Fitting a helical minibinder to ParE

The site on plasmid stabilization protein ParE, from Gammaproteobacteria, posed a problem of mixed chemistry. Leucines, valines and aromatic rings lay among charged side chains and polar loops, so a binder had to cover greasy surface without stranding groups that need water or a hydrogen-bond partner.

The target sequence, possibly one domain of the protein, was: MKPRYQLTLEAEQDLRGVFRYTLREWGSAQLERYRQALTETLNAIADGEVPRRVVSDNLPGVYVARCQHHFIFYVVPERKPPLVLAVLHERQDLVARLVERFEGY

The starting minibinder, 83 residues long, was: SQLQQRADELTEIRKSLVEKQKPAKKIVKKLEKIVKKAQENGDDKRTKFFSKKLRKAKAKHGKLMIQKPKTEHDYRMTQLAMQ

Here is the predicted structure of the unmutated complex.
């Protein structure tokens, strides 16, 4: 079965961090609800059901979608599923964090 | 093999992106300096002209930056397919 979206290693690490924090601070019930909300948002991105909002003129082709307190940053490669580049908390300097991460590749 | 050939190709693409990204970033930094000085001098015509150049330079640098994680992801997928 083809994946509807893909994650970079860094985006996978972002999600693990979000889940560890949610479990620690809010417990397993909230973790499951948040996991489900993230999955629904990612599937909506893959289905084109979320408007593609540009994150910055400095990062052309990078789109952003919101899930509760996090922003999901992704690209849509030609003839490929969306690729998630990062999942960052809303209180972070989003563009600066993305630039710093991309320079590390 | 075709997979090994693709992996080697992606390694060279990544090297090329890194080499291109550094000069592109230097151009952005030079233009940021020019715009800041023009703003401090109240030179509105110079500020407008170089701000447009700065926006274009930032977009070029950003495109190169975004290609790196895409290339690295493709490399990882190619490596997994060879296993």

Every structure and outcome here came from a structural model, so each is a plausible prediction that no experiment has checked. In each step, the edits were made to the best binder so far, the running best.

Met65Arg + Pro69Ala ranked far worse than the starting design. Both positions lay in the binder's second helix, where Met65 had rested against target Val99 and Phe102, and Pro69 against target Leu85, Phe102 and Tyr105. The variant could not be placed reliably. Adding charge and removing carbon beside this hydrophobic patch were both plausible causes.

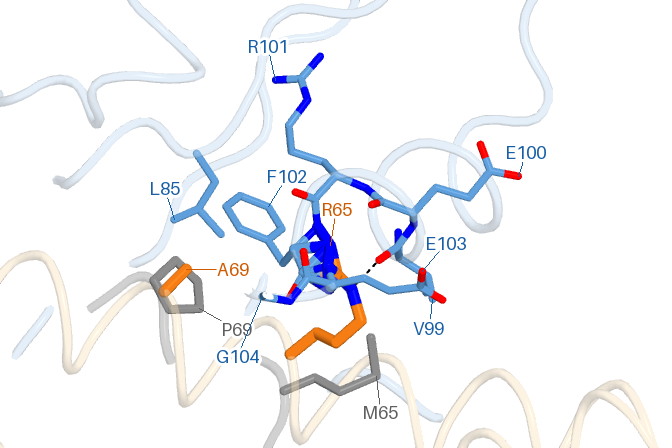
Met65Arg + Pro69Ala, with old side chains in gray, new ones in orange and target residues, including Leu85, Val99 and Phe102, in blue. The close-ups each come from a single predicted structure, whose polar contacts are dashed; the discussion ignores those that don't recur across predictions.

Lys70Pro + Arg76Phe was predicted to impair binding severely. Binder Lys70 had lain against target Val75, while Arg76 had covered target Leu9 and formed a salt bridge with target Glu12. No dependable pose emerged, but proline can distort a helix, and phenylalanine cannot replace an ion pair.

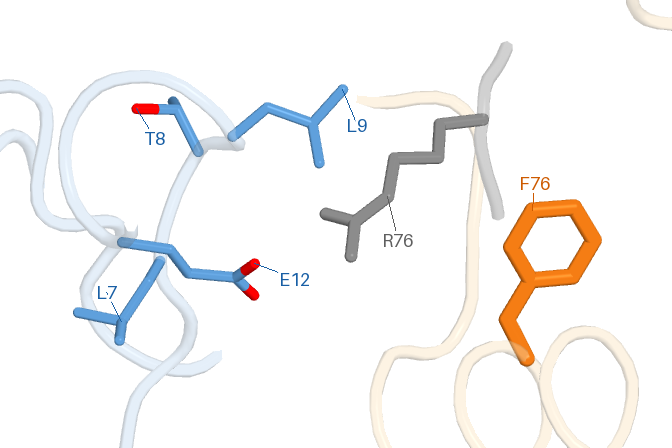
Arg76Phe, laid onto the earlier design's pose, beside target Leu9 and Glu12.

With Lys63Arg + Ile66Leu, predicted affinity was much lower. The original side chains had met target Pro60 and Val62, respectively, and the variant's placement was uncertain. The contacts did not explain so large a cost for such conservative edits.

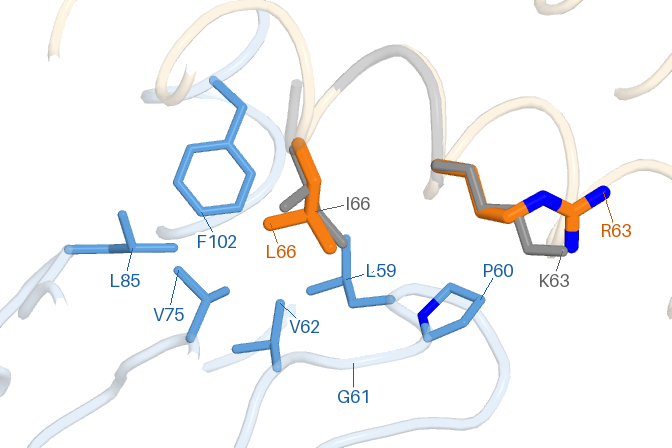
Lys63Arg + Ile66Leu, overlaid on the earlier design's pose, near target Pro60 and Val62.

Ala59Gly + Arg76Asn left the ranking about level and was not kept. Binder Gly59 only grazed target Pro60, while Asn76 brushed target Leu9 and lacked the salt bridge to target Glu12. The binder also shifted, which may have offset that loss.

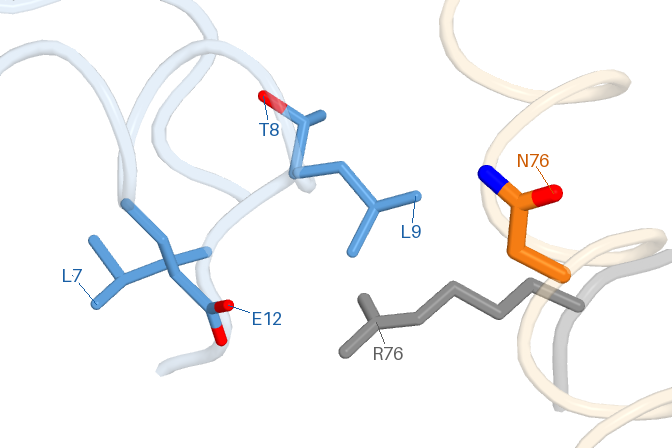
Arg76Asn beside target Leu7, Thr8, Leu9 and Glu12.

Pro69Met + Lys70Ala probably ranked worse, so the starting design remained the running best. The old pair had spanned target Val75, Leu85, Phe102 and Tyr105. Methionine may have been too long or alanine too short, but there was no trustworthy pose to judge from.

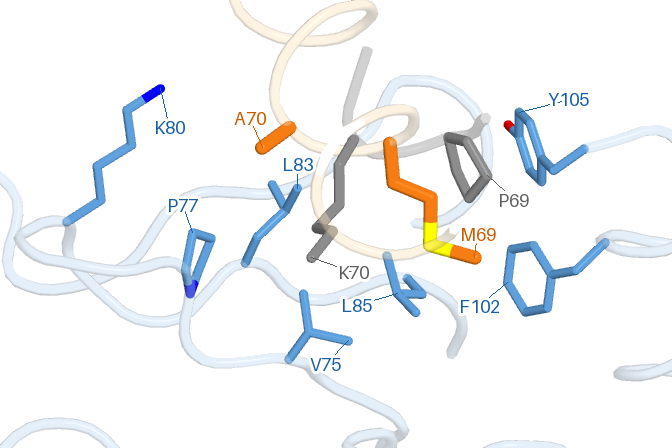
Pro69Met + Lys70Ala among target Val75, Leu85, Phe102 and Tyr105.

His61Phe + Lys70Ile was expected to enhance affinity greatly, and became the running best. Binder His61 had lacked a steady partner, whereas Phe61 leaned on target Glu103. Ile70 kept the contact with target Val75, now offering a branched hydrocarbon in place of a charged chain. Better nonpolar packing was a likely reason, although neither edit was tested alone and the pose moved. The gain came despite binder Arg6 approaching the similarly charged target Lys80.

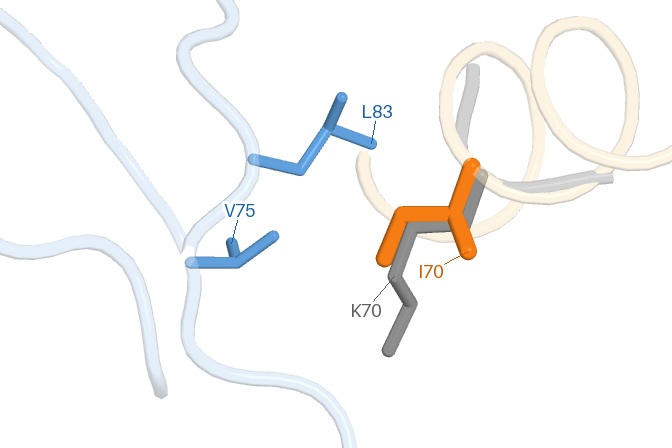
Lys70Ile beside target Val75 and Leu83.

On that new background, Lys58Val + Arg76Ala made the modelled interface deteriorate sharply. Binder Val58 still met target Asn58, but Ala76 reached neither Leu9 nor Glu12 on the target. Losing arginine's packing and charge may have mattered, though the earlier tolerance of asparagine cautioned against blaming that alone.

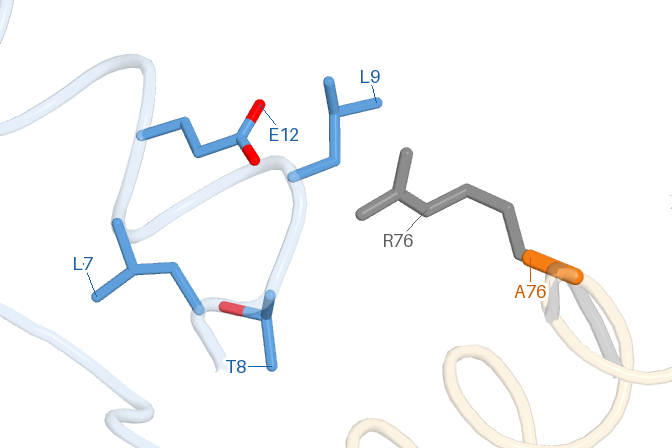
Arg76Ala with target Leu9 and Glu12.

Lys68Trp + Ile70Val was expected to reduce affinity. Binder Lys68 had donated hydrogen bonds to the backbone of target Phe102 and Glu103. Tryptophan lay against that stretch without those bonds, and the shorter Val70 only skimmed target Val75 and Leu83. Binder Met65 and Glu72 also lost contacts, and new ones from Val18 and Gln21 in its first helix apparently did not compensate.

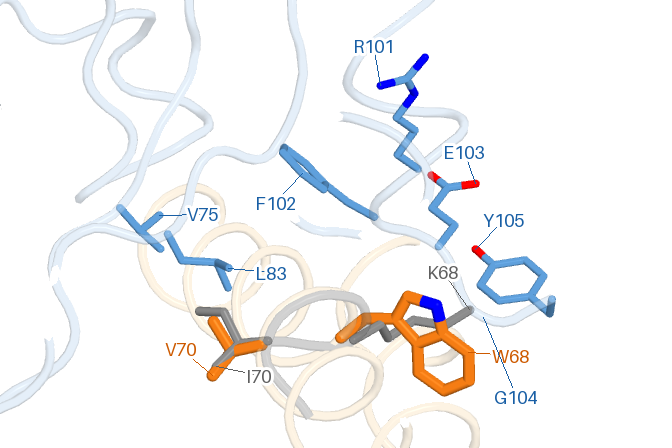
Lys68Trp + Ile70Val near target Val75, Leu83, Phe102, Glu103 and Gly104.

Lys25Arg + His73Leu ranked far below the running best. Binder Lys25 had paired with target Glu103, and His73 had hydrogen-bonded to target Gln6 while nestling against it and target Leu83. The variant had no reliable placement. Arginine preserved the charge, but leucine could not supply the hydrogen bond, making it the likelier culprit.

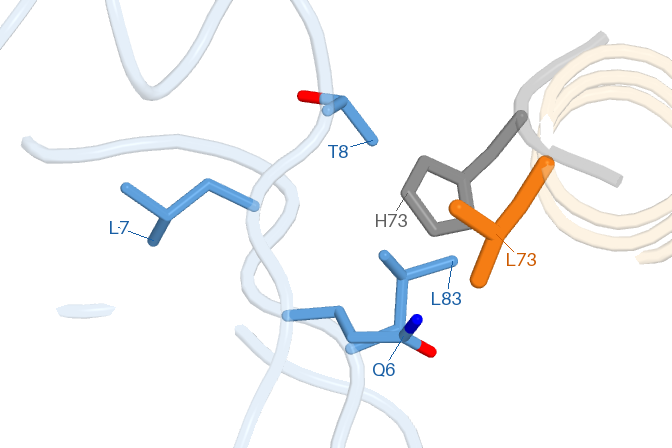
His73Leu beside target Gln6 and Leu83.

Predicted affinity was essentially unchanged by Arg14Phe + Ile70Thr, and the pair was set aside. Binder Phe14 settled against target Tyr105, which arginine had only brushed, while position 70 traded target Val75 for target Leu83. Either both edits were tolerated, or a gain at one masked a loss at the other.

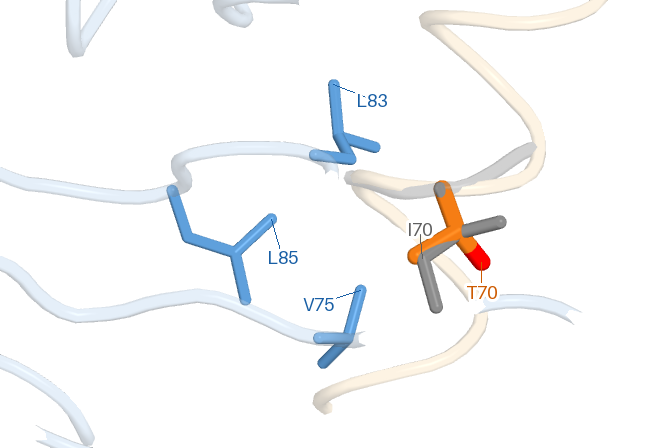
Ile70Thr among target Val75, Leu83 and Leu85.

Gly62Ser + Met77Leu ranked worse. Where glycine had scarcely reached the target, binder Ser62 hydrogen-bonded to the backbone of target Asn58 and pressed against target Leu59 and Pro60. Position 77 stayed at the fringe of target Gln6. However, binder Arg76 lost its salt bridge to target Glu12, so the local gain may have disturbed the fit farther along the helix.

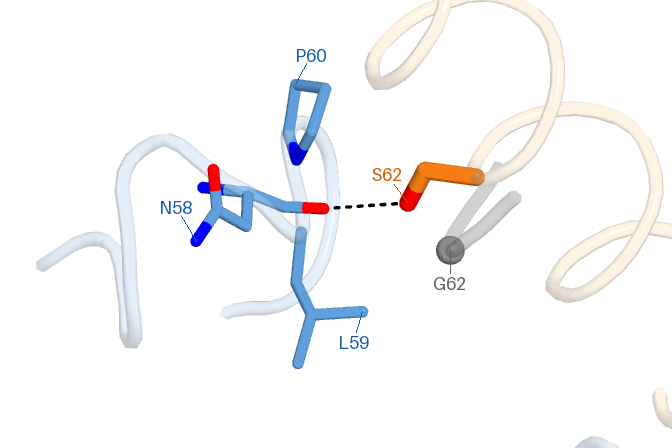
Gly62Ser beside target Asn58, Leu59 and Pro60.

Arg14Ala + Ile70Arg was predicted to impair binding greatly. Binder Ala14 lost a faint contact with target Tyr105, and Arg70 brought charge back beside the nonpolar target Val75 and Pro77. The pose shifted, binder Lys68 lost its bonds to the backbone of target Phe102 and Glu103, and binder Glu72 left target Tyr105. Accommodating the long arginine may have loosened this grip on the target's tail.

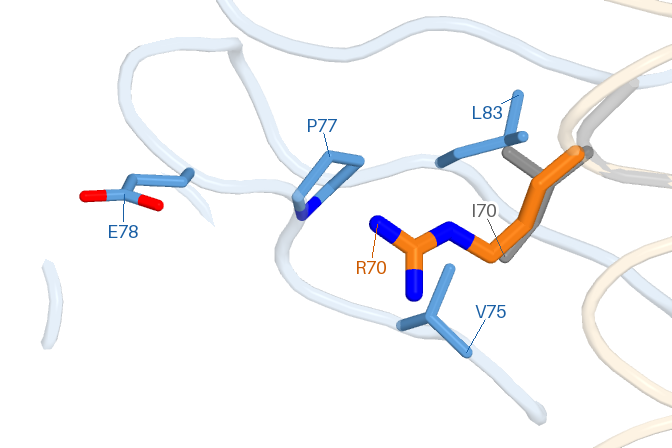
Ile70Arg near target Val75, Pro77, Glu78 and Leu83.

For Ala59Ile + His73Ile, predicted affinity was far lower. Binder Ala59 had sat lightly by target Asp57 and Pro60, where isoleucine may have been too bulky, and Ile73 could not reproduce histidine's hydrogen bond to target Gln6. Without a credible pose, both explanations stayed tentative.

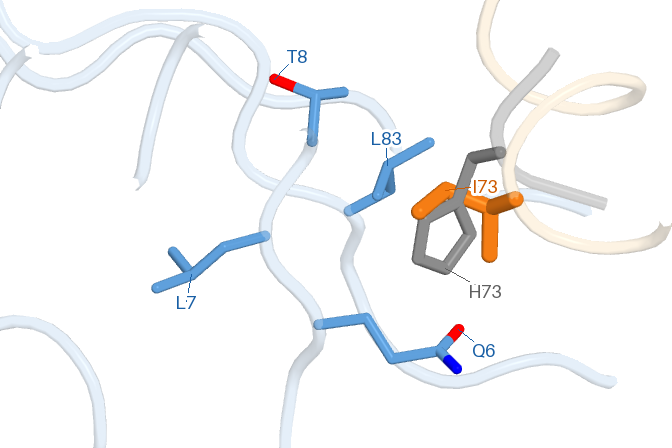
His73Ile with target Gln6, Leu7, Thr8 and Leu83.

The modelled interface improved with Gln67Lys + Pro69Val, and both edits were carried forward. Binder position 67 had no lasting contact before or after. Val69 met target Phe102 and Tyr105, where proline had met target Leu85 and Phe102. Binder Ala59 and Ile70 gained packing against target Pro60 and Pro77, respectively, although Lys68 lost its bond to target Phe102. Valine stays compact and nonpolar while restoring the backbone NH that proline lacks, which may have helped the helix settle.

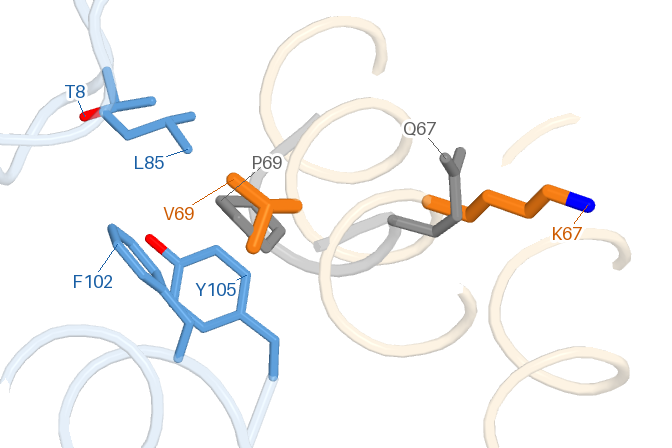
Gln67Lys + Pro69Val with target Leu85, Phe102 and Tyr105.

Gln21Met + Ala59Pro was predicted to improve binding further and became the running best. Binder Gln21 had hardly reached target Glu103, whereas Met21 lay against target Tyr105, joined by binder Val18 and Lys22. Position 59 moved its contact from target Pro60 to target Asn58. Binder Lys68 let go of target Glu103 and Tyr105 and bonded to the backbone of target Gly104. Flexible, nonpolar methionine suits an aromatic ring, so the new cluster was a plausible source of the gain, though proline's share could not be separated.

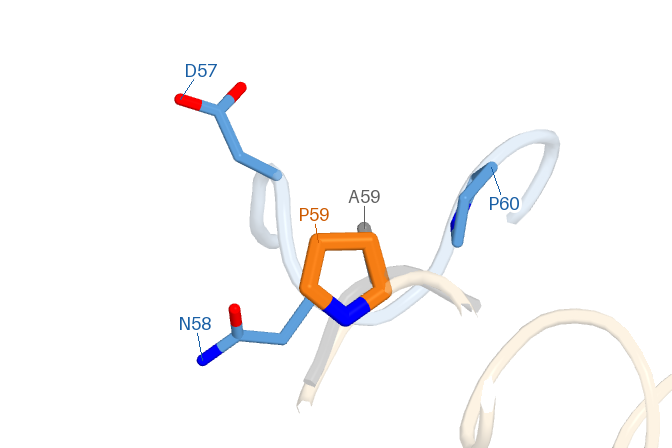
Ala59Pro beside target Asp57, Asn58 and Pro60.

Arg14Lys + Lys29Tyr made no appreciable difference to the ranking and was not adopted. Binder Arg14 had by now been hydrogen-bonding to the backbone of target Tyr105. Lysine gave up that bond, and position 29 had no steady partner either way, suggesting that the bond contributed little.

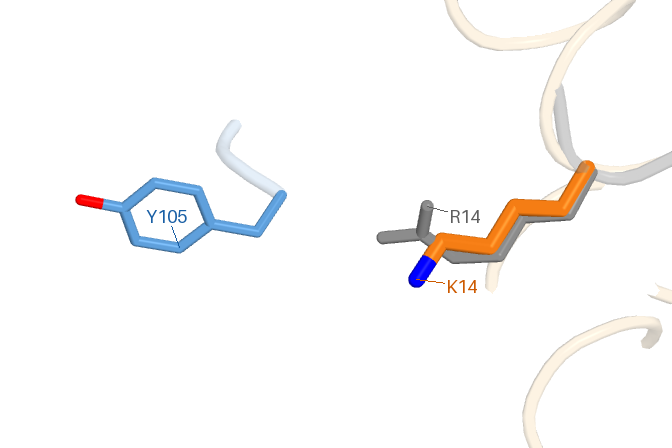
Arg14Lys with target Tyr105.

Arg14Leu + His73Arg was expected to reduce affinity substantially. Binder Leu14 also gave up the bond to target Tyr105. Arg73 still lay against target Gln6 and Leu83 but made no hydrogen bond, and binder Arg76 lost one to the backbone of target Leu7. Binder Lys25 gained a contact with target Tyr105. Since position 14 had tolerated other edits, suspicion fell mainly on replacing histidine.

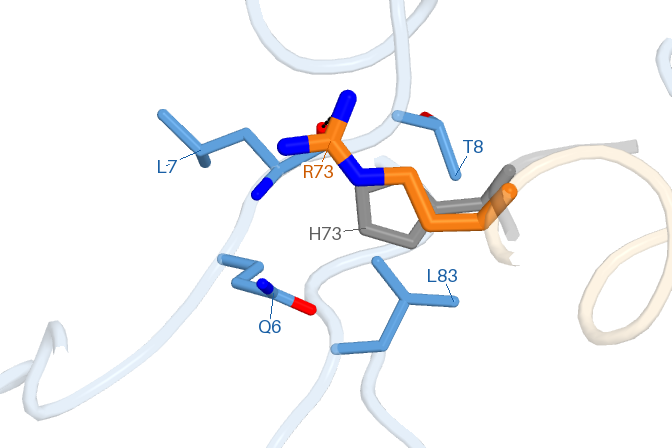
His73Arg near target Gln6, Leu7 and Leu83.

His73Ile + Met77Gln ranked far worse. Binder Ile73 found packing against target Thr8, Leu83 and Tyr105 but lost the bond to target Gln6, while Gln77 stayed peripheral. Binder Val18 and Met21 came away from target Tyr105. Added contacts from binder Ile66 and Lys68, and relief of the like-charge pairing at binder Arg6, were apparently too little in return.

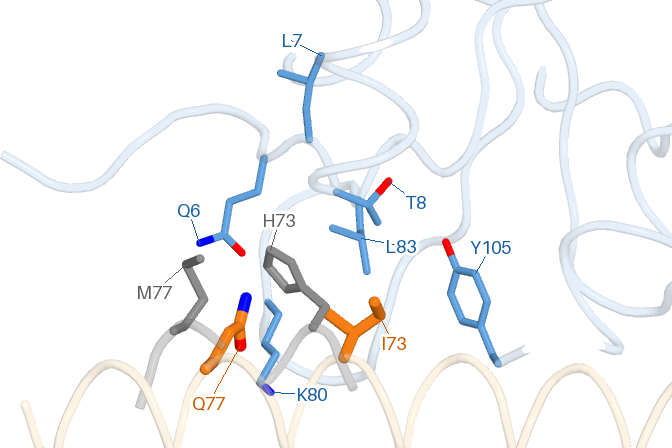
His73Ile + Met77Gln among target Gln6, Thr8, Lys80, Leu83 and Tyr105.

The best design overall carried Gln21Met + Ala59Pro + His61Phe + Gln67Lys + Pro69Val + Lys70Ile. It ranked far better than the start, and its interface was predicted with confidence.

Its sequence was: SQLQQRADELTEIRKSLVEKMKPAKKIVKKLEKIVKKAQENGDDKRTKFFSKKLRKAKPKFGKLMIKKVITEHDYRMTQLAMQ

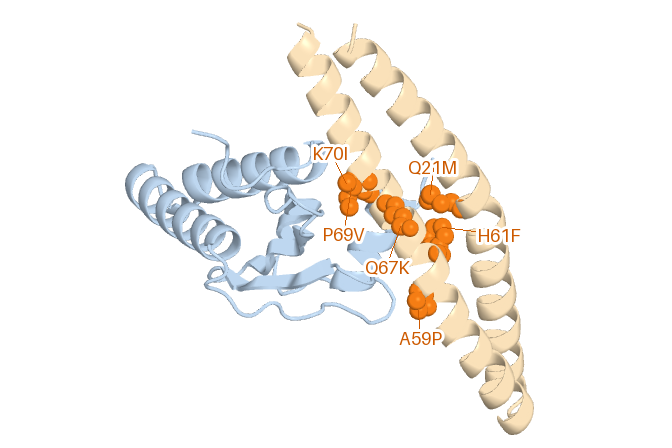
The whole final complex, with the target in pale blue, the binder in pale orange and side chains that differ from the start as orange spheres.

The predictions favored a binder whose second helix offered a largely nonpolar face: Phe61 against target Glu103, Met65 and a compact Val69 around target Phe102, Ile66 on target Val62, and Ile70 on target Val75, with threonine apparently tolerated there. Binder Pro59 met the target loop at Asn58, while Val18, Met21 and Lys22 of the first helix covered target Tyr105. Because edits came in pairs, these individual preferences remained inferences.

Around that face, the predictions favored well-placed polar groups. Binder His73, bonded to target Gln6, was the clearest case, as every variant replacing it ranked far worse. Binder Lys68 supplied a donor to the backbone of the target's tail, and Asp74 and Arg76 paired with target Lys80 and Glu12, although Asp74 was never varied and Arg76 was once replaced without net cost. The changes to avoid were those seen in poorer designs: arginine at binder positions 65 or 70, proline at 70, and extra packing bought at the expense of the hydrogen bonds from positions 68 and 73.